Client: A tyrosine sits among leucines and aspartates on the strands of my target, a DUF6318 family protein from Nocardioides simplex. I have a 69-residue helical minibinder for that site.

The target is: MSDPSPALMVPVLPGAAKEASEDGARAFVGYYWELVNYAQATGDVRRLRRVSAPTCDVCSGFVRDIRDHYRAGGRIVGGDNSVAITESAELSTASGEAYGFRIELDLTHDEQSIIDGDGATSNPPSGVDQFTAYVLWVDGNHWRLDALDLK

The starting binder is: MTQEEKELQHFFSKSLHEFIASGNPDVILSFFKRYSERDMLEYLSESDKKLYLALKVRYEEIVAELEKQ

The predicted pose of the binder on its target:
Amino acid sequence: MSDPSPALMVPVLPGAAKEASEDGARAFVGYYWELVNYAQATGDVRRLRRVSAPTCDVCSGFVRDIRDHYRAGGRIVGGDNSVAITESAELSTASGEAYGFRIELDLTHDEQSIIDGDGATSNPPSGVDQFTAYVLWVDGNHWRLDALDLK
Amino acid sequence: MTQEEKELQHFFSKSLHEFIASGNPDVILSFFKRYSERDMLEYLSESDKKLYLALKVRYEEIVAELEKQ
């Protein structure tokens, strides 16, 4: 798979993510982290915020931290995230009123340079983090990331 | 309690407590639109049910104020 130079290109919701299914939920999780990559590279958090439930504290933290960093004149270089889903399991209530998935994933992230508005730099190393993502099919027509736990 | 029921209890409890931590009135409207009362009452622990029902009173007050405009 090519590594497009543009983390600057706006990620597009994959067709698979338009389906209320396990494959749809998995595709959506991949898309979510493409939006994180895009936001880190550009400072544009609008689409990332749109797919995050207001109740997801970790999601809100990503949005706020990236936005505030760029508004202060900073930049973020590198730190691209790559998702490997290790498990997924359906979460459905007996009523049928809630449908979604618990998705376990490994997040491999590249070395990153975080540059403040005054030029001060920190360089978080590459690594792997493990998350549990909870995604729900909402309004009968789309996914939203309702919760994200760092393990 | 089944493993699936435990996972749903954990998920709903987490969503409730993260909502409370947010403190944002706009989030309260989204929270109550997203999760049905039937499911919350079925899956939350007894202590979280009490908390949910208290928040529902606040939600209803906000909805009533918005309708007055």
């Amino acid at each position: 798979m090519s590594d497009p130079s543009p983390a600057l290109m706006v990620p597009v919701l994959p067709g698979a993510a338009k389906e209320a299914s396990e494959d749809g939920a998995r595709a959506f999780v991949g898309y979510y982290w493409e939006l994180v990559n895009y936001a880190q590279a550009t400072g544009d958090v609008r689409r990332l915020r749109r797919v995050s439930a207001p109740t997801c504290d970790v999601c809100s933290g990503f949005v706020r931290d990236i936005r505030d960093h760029y508004r202060a004149g900073g930049r973020i270089v590198g730190g691209d995230n790559s998702v490997a889903i290790t498990e997924s399991a359906e979460l459905s209530t007996a009523s049928g009123e809630a449908y979604g998935f618990r998705i376990e994933l490994d997040l491999t992230h590249d070395e990153q340079s975080i540059i403040d508005g005054d030029g001060a730099t920190s360089n978080p190393p590459s690594g792997v983090d493990q998350f549990t993502a909870y995604v729900l099919w909402v309004d009968g027509n789309h996914w939203r990331l309702d919760a994200l736990d760092l393990k | 309690m089944t493993q699936e029921e435990k996972e749903l209890q954990h998920f709903f409890s987490k969503s409730l407590h993260e909502f409370i931590a947010s403190g944002n009135p706009d989030v309260i409207l989204s929270f109550f639109k997203r999760y049905s009362e039937r499911d919350m009452l079925e899956y939350l622990s007894e202590s979280d049910k009490k908390l949910y029902l208290a928040l529902k009173v606040r939600y209803e007050e906000i909805v009533a104020e918005l309708e007055k405009q």

Consultant: Every structure and every verdict on binding here is computed, not measured.

Client: Take aspartate in place of the binder's Glu7, which lies in helix 1 and forms a salt bridge with target Arg102. Is that variant going to bind worse?

Consultant: No, it is predicted to bind far better, and it becomes the baseline. Asp7 keeps the bridge, while binder Glu4 gains a hydrogen bond to the backbone of target Ser92 and binder Phe11 reaches target Ala147. The shorter acid may let the helix settle closer.

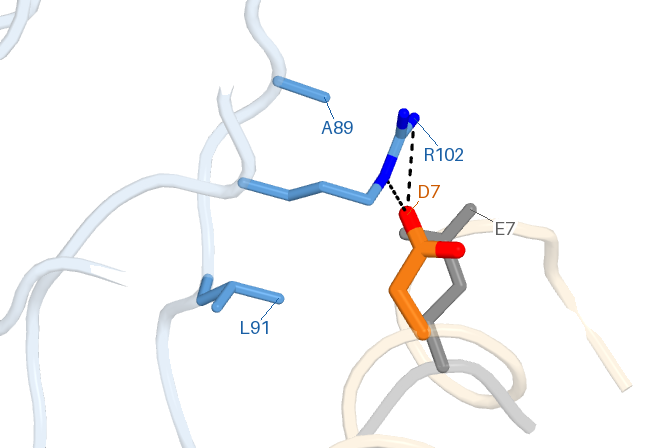
Aspartate in place of Glu7 near target Ala89, Leu91 and Arg102, with the old side chain gray, the new one orange and target residues blue. Here and below, any dashes link polar atoms that lie close in one sampled model; some don't hold up in repeat predictions, and the text doesn't count them.

Client: In helix 2, Phe31 rests against target Thr55. Does leucine in its place damage the interface?

Consultant: Yes, predicted binding suffers, so Phe31 stays. Leu31 makes no lasting contact with the target, probably because it lacks the ring's reach toward that loop.

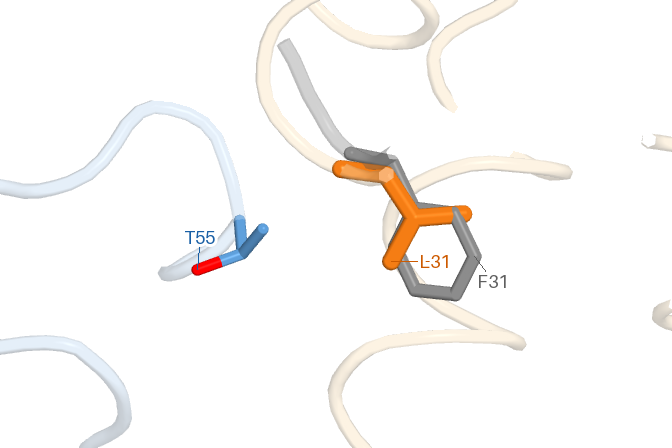
Leucine in place of Phe31, with target Thr55.

Client: Should I prioritize tyrosine in place of Glu4? That helix 1 glutamate bonds to the target's Ser92 backbone, but also lies near the like charge of target Glu90.

Consultant: No, deprioritize it; predicted binding falls steeply. The variant has no reliably modelled position on the target, so contacts cannot explain the loss. A bulky ring may fit poorly here.

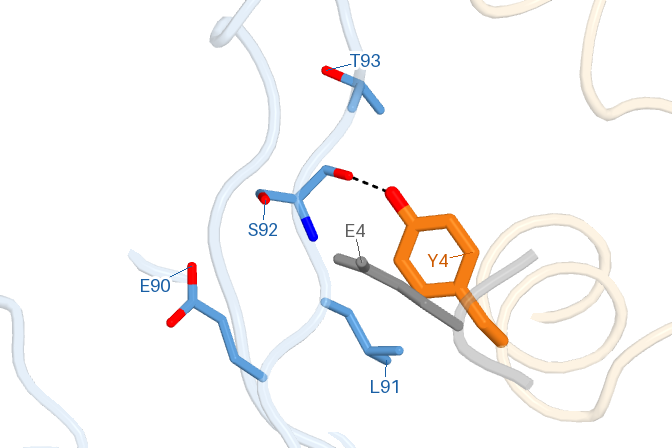
Tyrosine in place of Glu4, with target Glu90, Leu91, Ser92 and Thr93.

Client: Phe19, also in helix 1, has no consistent contact with the target. Will alanine in its place bind worse?

Consultant: No, the prediction is far better, and Ala19 joins Asp7 in the baseline. Alanine makes no regular contact either, but binder Glu4 and Asp7 now lean on target Leu91. The effect looks indirect, perhaps a shift in how the binder's helices sit together.

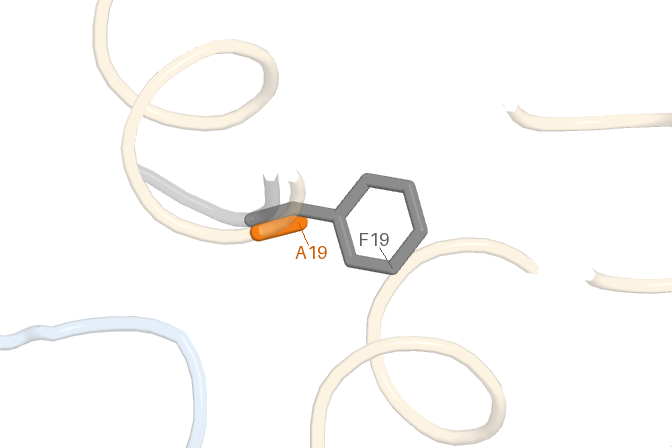
Alanine in place of Phe19, with no target residue close enough to draw.

Client: Phe11 in helix 1 lies against that target tyrosine, Tyr134, along with Leu136, Asp146 and Ala147. Can you tell me whether arginine in its place harms the interface?

Consultant: Yes, binding is expected to suffer badly, and no dependable arrangement of the complex emerges. Despite the nearby aspartate, the patch is largely nonpolar, and burying a long charged side chain there is probably costly.

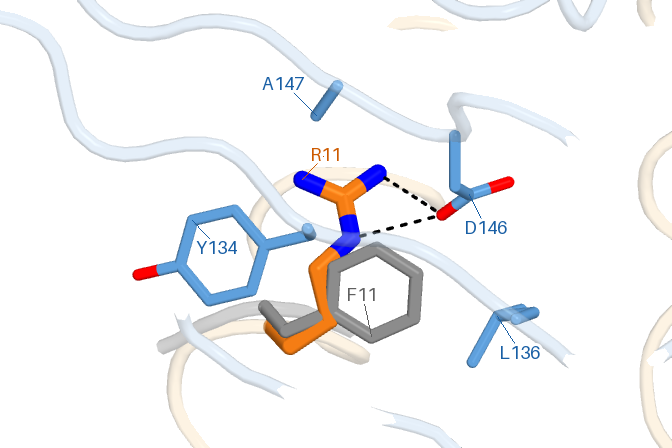
Arginine in place of Phe11, with target Tyr134, Leu136, Asp146 and Ala147.

Client: Is phenylalanine in place of Glu4 worth prioritizing? The glutamate now touches target Leu91, besides bonding to Ser92 and sitting near Glu90.

Consultant: No, computed binding drops sharply. Phe4 lies against target Leu91 and Ser92 but cannot make the hydrogen bond. Binder Asp7 loses target Leu91, although binder Glu18 picks up target Thr55. A ring seems a poor substitute for a flexible polar side chain here.

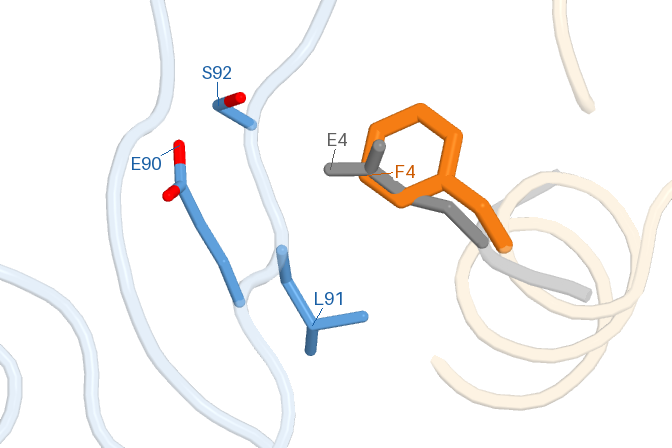
Phenylalanine in place of Glu4, with target Glu90, Leu91 and Ser92.

Client: In helix 3, Asp39 sits against target Thr93 and hydrogen bonds to it and Ser95, close to the negative Glu97. Does isoleucine in its place bind worse?

Consultant: Yes, far worse by prediction, and the binder's placement becomes uncertain. Isoleucine's side chain cannot bond to the loop's polar groups, which probably matters more than relieving the charge repulsion.

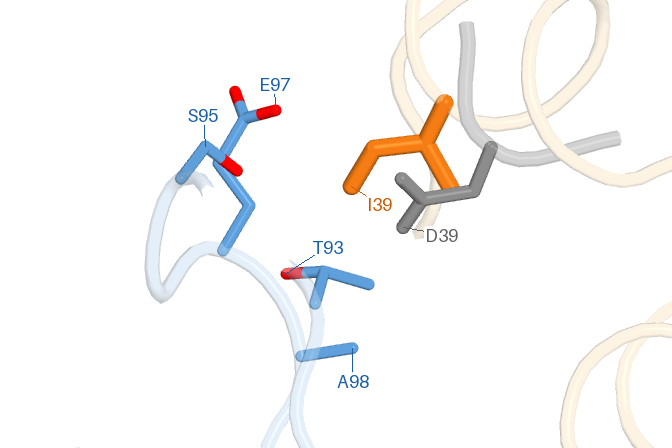
Isoleucine in place of Asp39, with target Thr93, Ser95, Glu97 and Ala98.

Client: Would glycine in place of Asp7 damage the interface? The aspartate touches target Leu91 and pairs with Arg102.

Consultant: Yes, modelled binding suffers greatly. Gly7 only grazes Leu91, and the salt bridge is gone. Glycine may also loosen the helix.

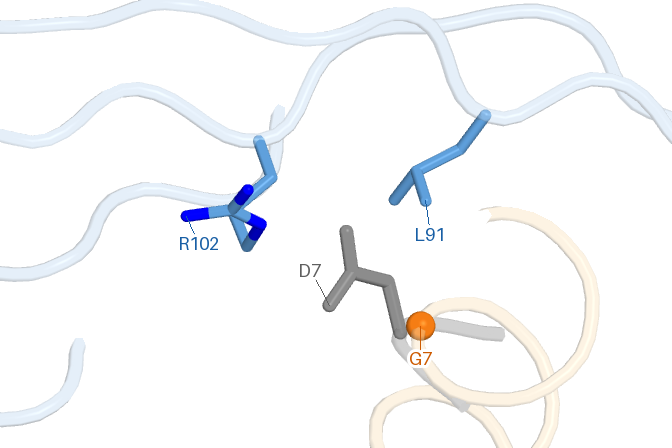
Glycine in place of Asp7, with target Leu91 and Arg102.

Client: Should I favor aspartate in place of Phe11, the ring against target Tyr134, Leu136, Asp146 and Ala147?

Consultant: No, predicted binding falls a long way, with no trustworthy model of the contacts. The likely trouble is losing nonpolar cover while putting a negative charge beside target Asp146.

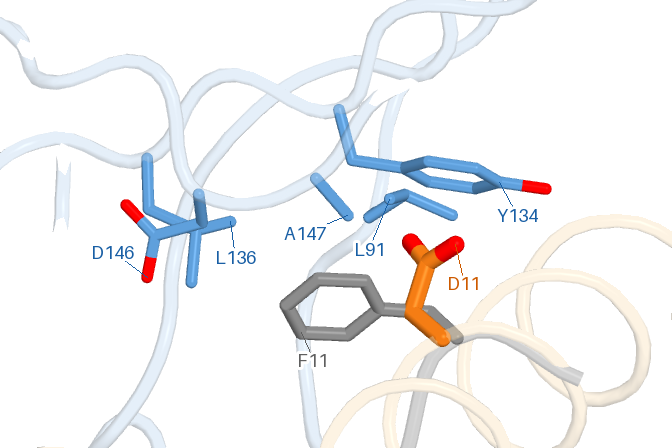
Aspartate in place of Phe11, overlaid on the baseline's pose, with target Leu91, Tyr134, Leu136, Asp146 and Ala147.

Client: Tyr43 in helix 3 rests on target Thr93 and hydrogen bonds to the backbone of Ala94. Is a variant with lysine in its place going to bind worse?

Consultant: Yes, it is expected to be much worse, and where it sits is unclear. Tyrosine offers a flat surface with a hydroxyl at a fixed reach, which a flexible lysine probably cannot imitate.

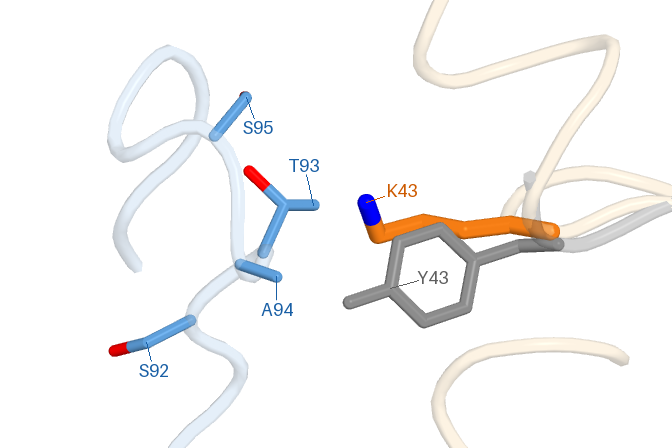
Lysine in place of Tyr43, overlaid on the baseline's pose, with target Ser92, Thr93, Ala94 and Ser95.

Client: What about leucine in place of Phe11, facing the same target Tyr134, Leu136, Asp146 and Ala147? Does that hurt the interface?

Consultant: No, it is predicted to benefit binding, so the baseline now carries Asp7, Leu11 and Ala19. Leu11 keeps those contacts except Ala147. Binder His10 meets target Asp149, binder Lys14 gains a salt bridge to target Asp57, and binder Glu18 reaches target Thr55. Binder Glu4 is also no longer close to target Glu90. A smaller side chain that stays nonpolar may let the whole helix seat better.

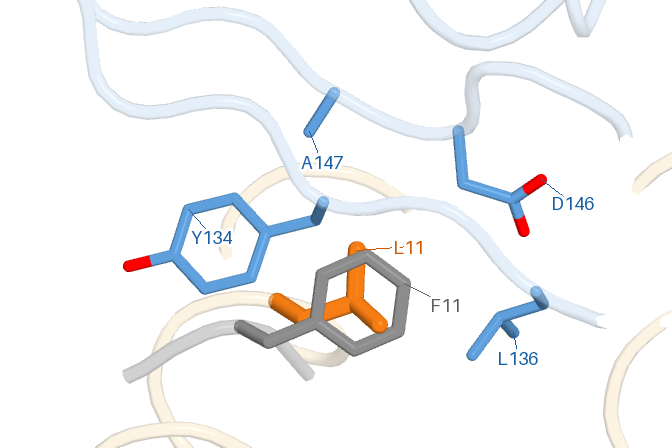
Leucine in place of Phe11, with target Tyr134, Leu136, Asp146 and Ala147.

Client: Its neighbor Phe12 touches target Thr93. Should I prioritize tyrosine in its place?

Consultant: There is no particular reason to; predicted binding is about unchanged, and Phe12 stays. Tyr12 still touches Thr93, though binder Lys14 no longer nestles against target Asp149. Either ring seems to serve.

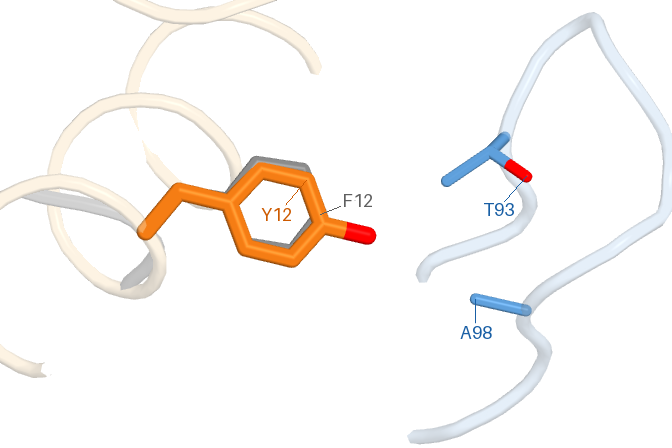
Tyrosine in place of Phe12, with target Thr93 and Ala98.

Client: Leu8 in helix 1 lies against target Leu91 and Thr93. Will asparagine in its place bind worse?

Consultant: Yes, the prediction is worse. Asn8 hydrogen bonds to the backbone of target Ser92 but gives up the leucine's packing. Binder Glu4 now presses on Ser92 and is back near target Glu90. The new bond apparently does not repay the lost nonpolar contact.

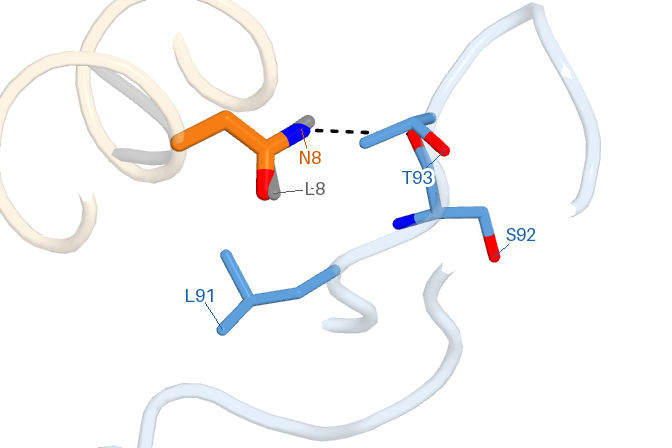
Asparagine in place of Leu8, with target Leu91, Ser92 and Thr93.

Client: Does leucine in place of Asp7, which touches target Leu91 and bridges to Arg102, damage the interface?

Consultant: Yes, computed binding suffers heavily. Leu7 touches both residues but cannot form the salt bridge, and binder His10 loses its packing against target Asp149. Together with the glycine variant, this suggests that the charge matters and filling the space is not enough.

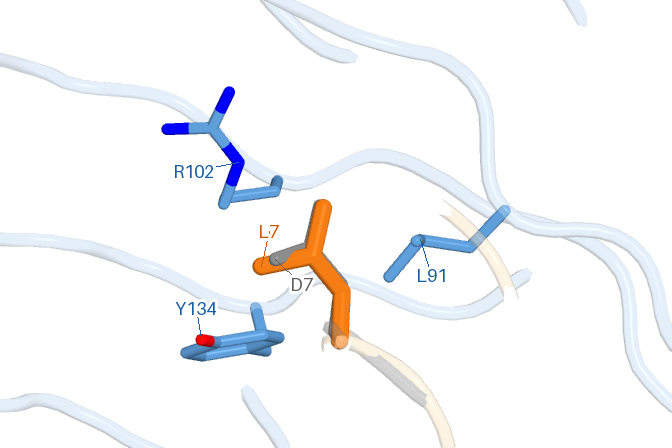
Leucine in place of Asp7, with target Leu91, Arg102 and Tyr134.

Client: Arg38 in helix 3 leans on target Ser95. Should lysine in its place go high on my list?

Consultant: Not especially; expected binding is much the same, so the baseline keeps arginine. Lys38 also meets Ser95, while binder Arg34 loses touch with target Leu136. Either long, positive side chain appears adequate.

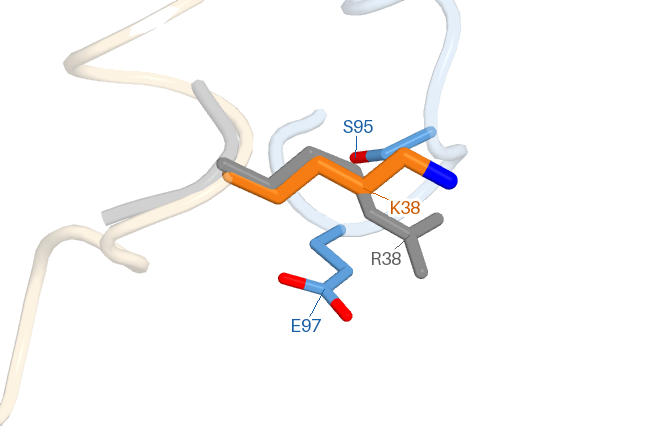
Lysine in place of Arg38, with target Ser95 and Glu97.

Client: Glu42, on the same helix, only brushes target Ala94. Is the variant with arginine in its place going to bind worse?

Consultant: No, about equally in the prediction, and Glu42 stays. Arg42 makes fuller contact with Ala94, but reversing the charge matters little, probably because the position is at the rim of the interface.

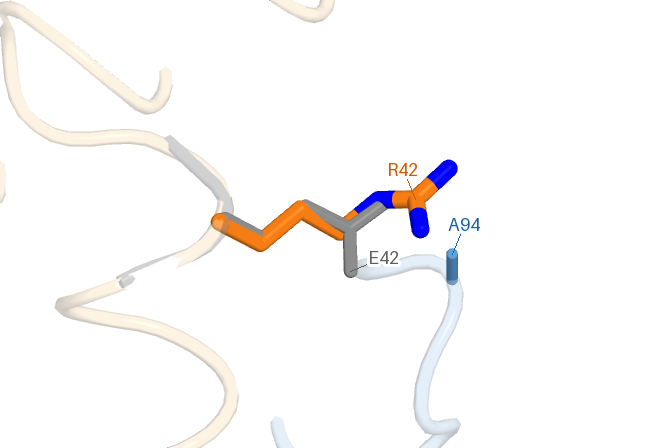
Arginine in place of Glu42, with target Ala94.

Client: Tyr35, in the binder's loop after helix 2, hydrogen bonds to target Asp146. Would histidine in its place harm the interface?

Consultant: Yes, modelled binding suffers. His35 only skims target Leu136 and Asp146, and a new hydrogen bond from binder Ser15 to target Thr55 does not compensate. Histidine is probably too short to reach where the tyrosine hydroxyl does.

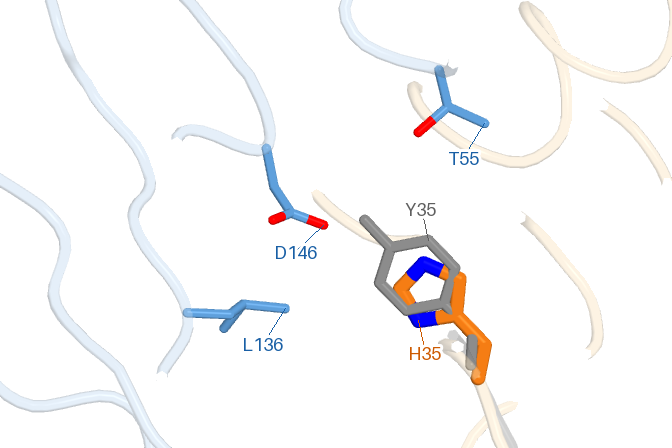
Histidine in place of Tyr35, with target Thr55, Leu136 and Asp146.

Client: Should I prioritize lysine in place of Glu4, which touches target Leu91 and bonds to the Ser92 backbone?

Consultant: Nothing argues for it; predicted binding holds about level, and the baseline stands. Lys4 still touches Leu91 and hydrogen bonds to Ser92. Given the two aromatic variants, flexibility and hydrogen bonding seem to count for more here than the sign of the charge.

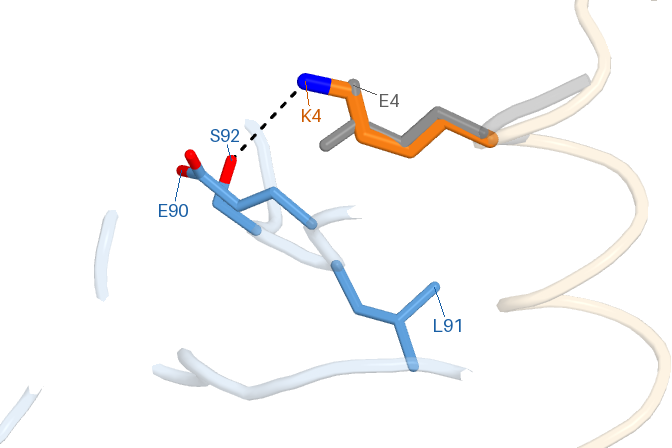
Lysine in place of Glu4, with target Glu90, Leu91 and Ser92.

Client: Which design comes out best overall?

Consultant: The one with aspartate in place of Glu7, leucine in place of Phe11 and alanine in place of Phe19. It is predicted to bind far better than the start, and its interface is modelled with confidence.

Its sequence is: MTQEEKDLQHLFSKSLHEAIASGNPDVILSFFKRYSERDMLEYLSESDKKLYLALKVRYEEIVAELEKQ

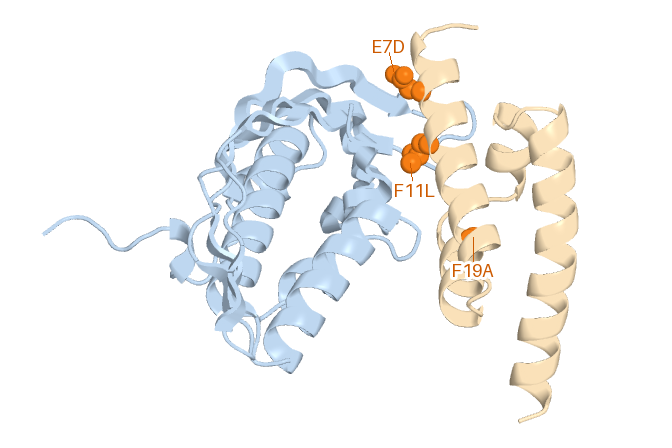
The whole final complex, with the target pale blue, the binder pale orange and the changed side chains Asp7, Leu11 and Ala19 as orange spheres.

Client: So what does this target want from a binder?

Consultant: The predictions favor a first helix that fits closely against the target's strands. It needs a short acid at position 7 for target Arg102, nonpolar packing at 8 for target Leu91 and Thr93, and a nonpolar side chain at 11 for target Tyr134 and Leu136, with leucine ahead of phenylalanine. Position 4 suits a flexible polar residue that bonds to target Ser92. Outside the contact surface, alanine does much better than phenylalanine at 19.

Elsewhere on the binder, they favor keeping Phe31 against target Thr55, Tyr35 bonded to target Asp146, and Asp39 and Tyr43 holding the target loop from Thr93 to Ser95. There is some latitude at binder positions 12, 38 and 42. Avoid aromatic rings at 4, charge at 11, losing the acid at 7, trading packing for polarity at 8, shortening 31 or 35, and giving up the hydrogen bonding groups of Asp39 and Tyr43.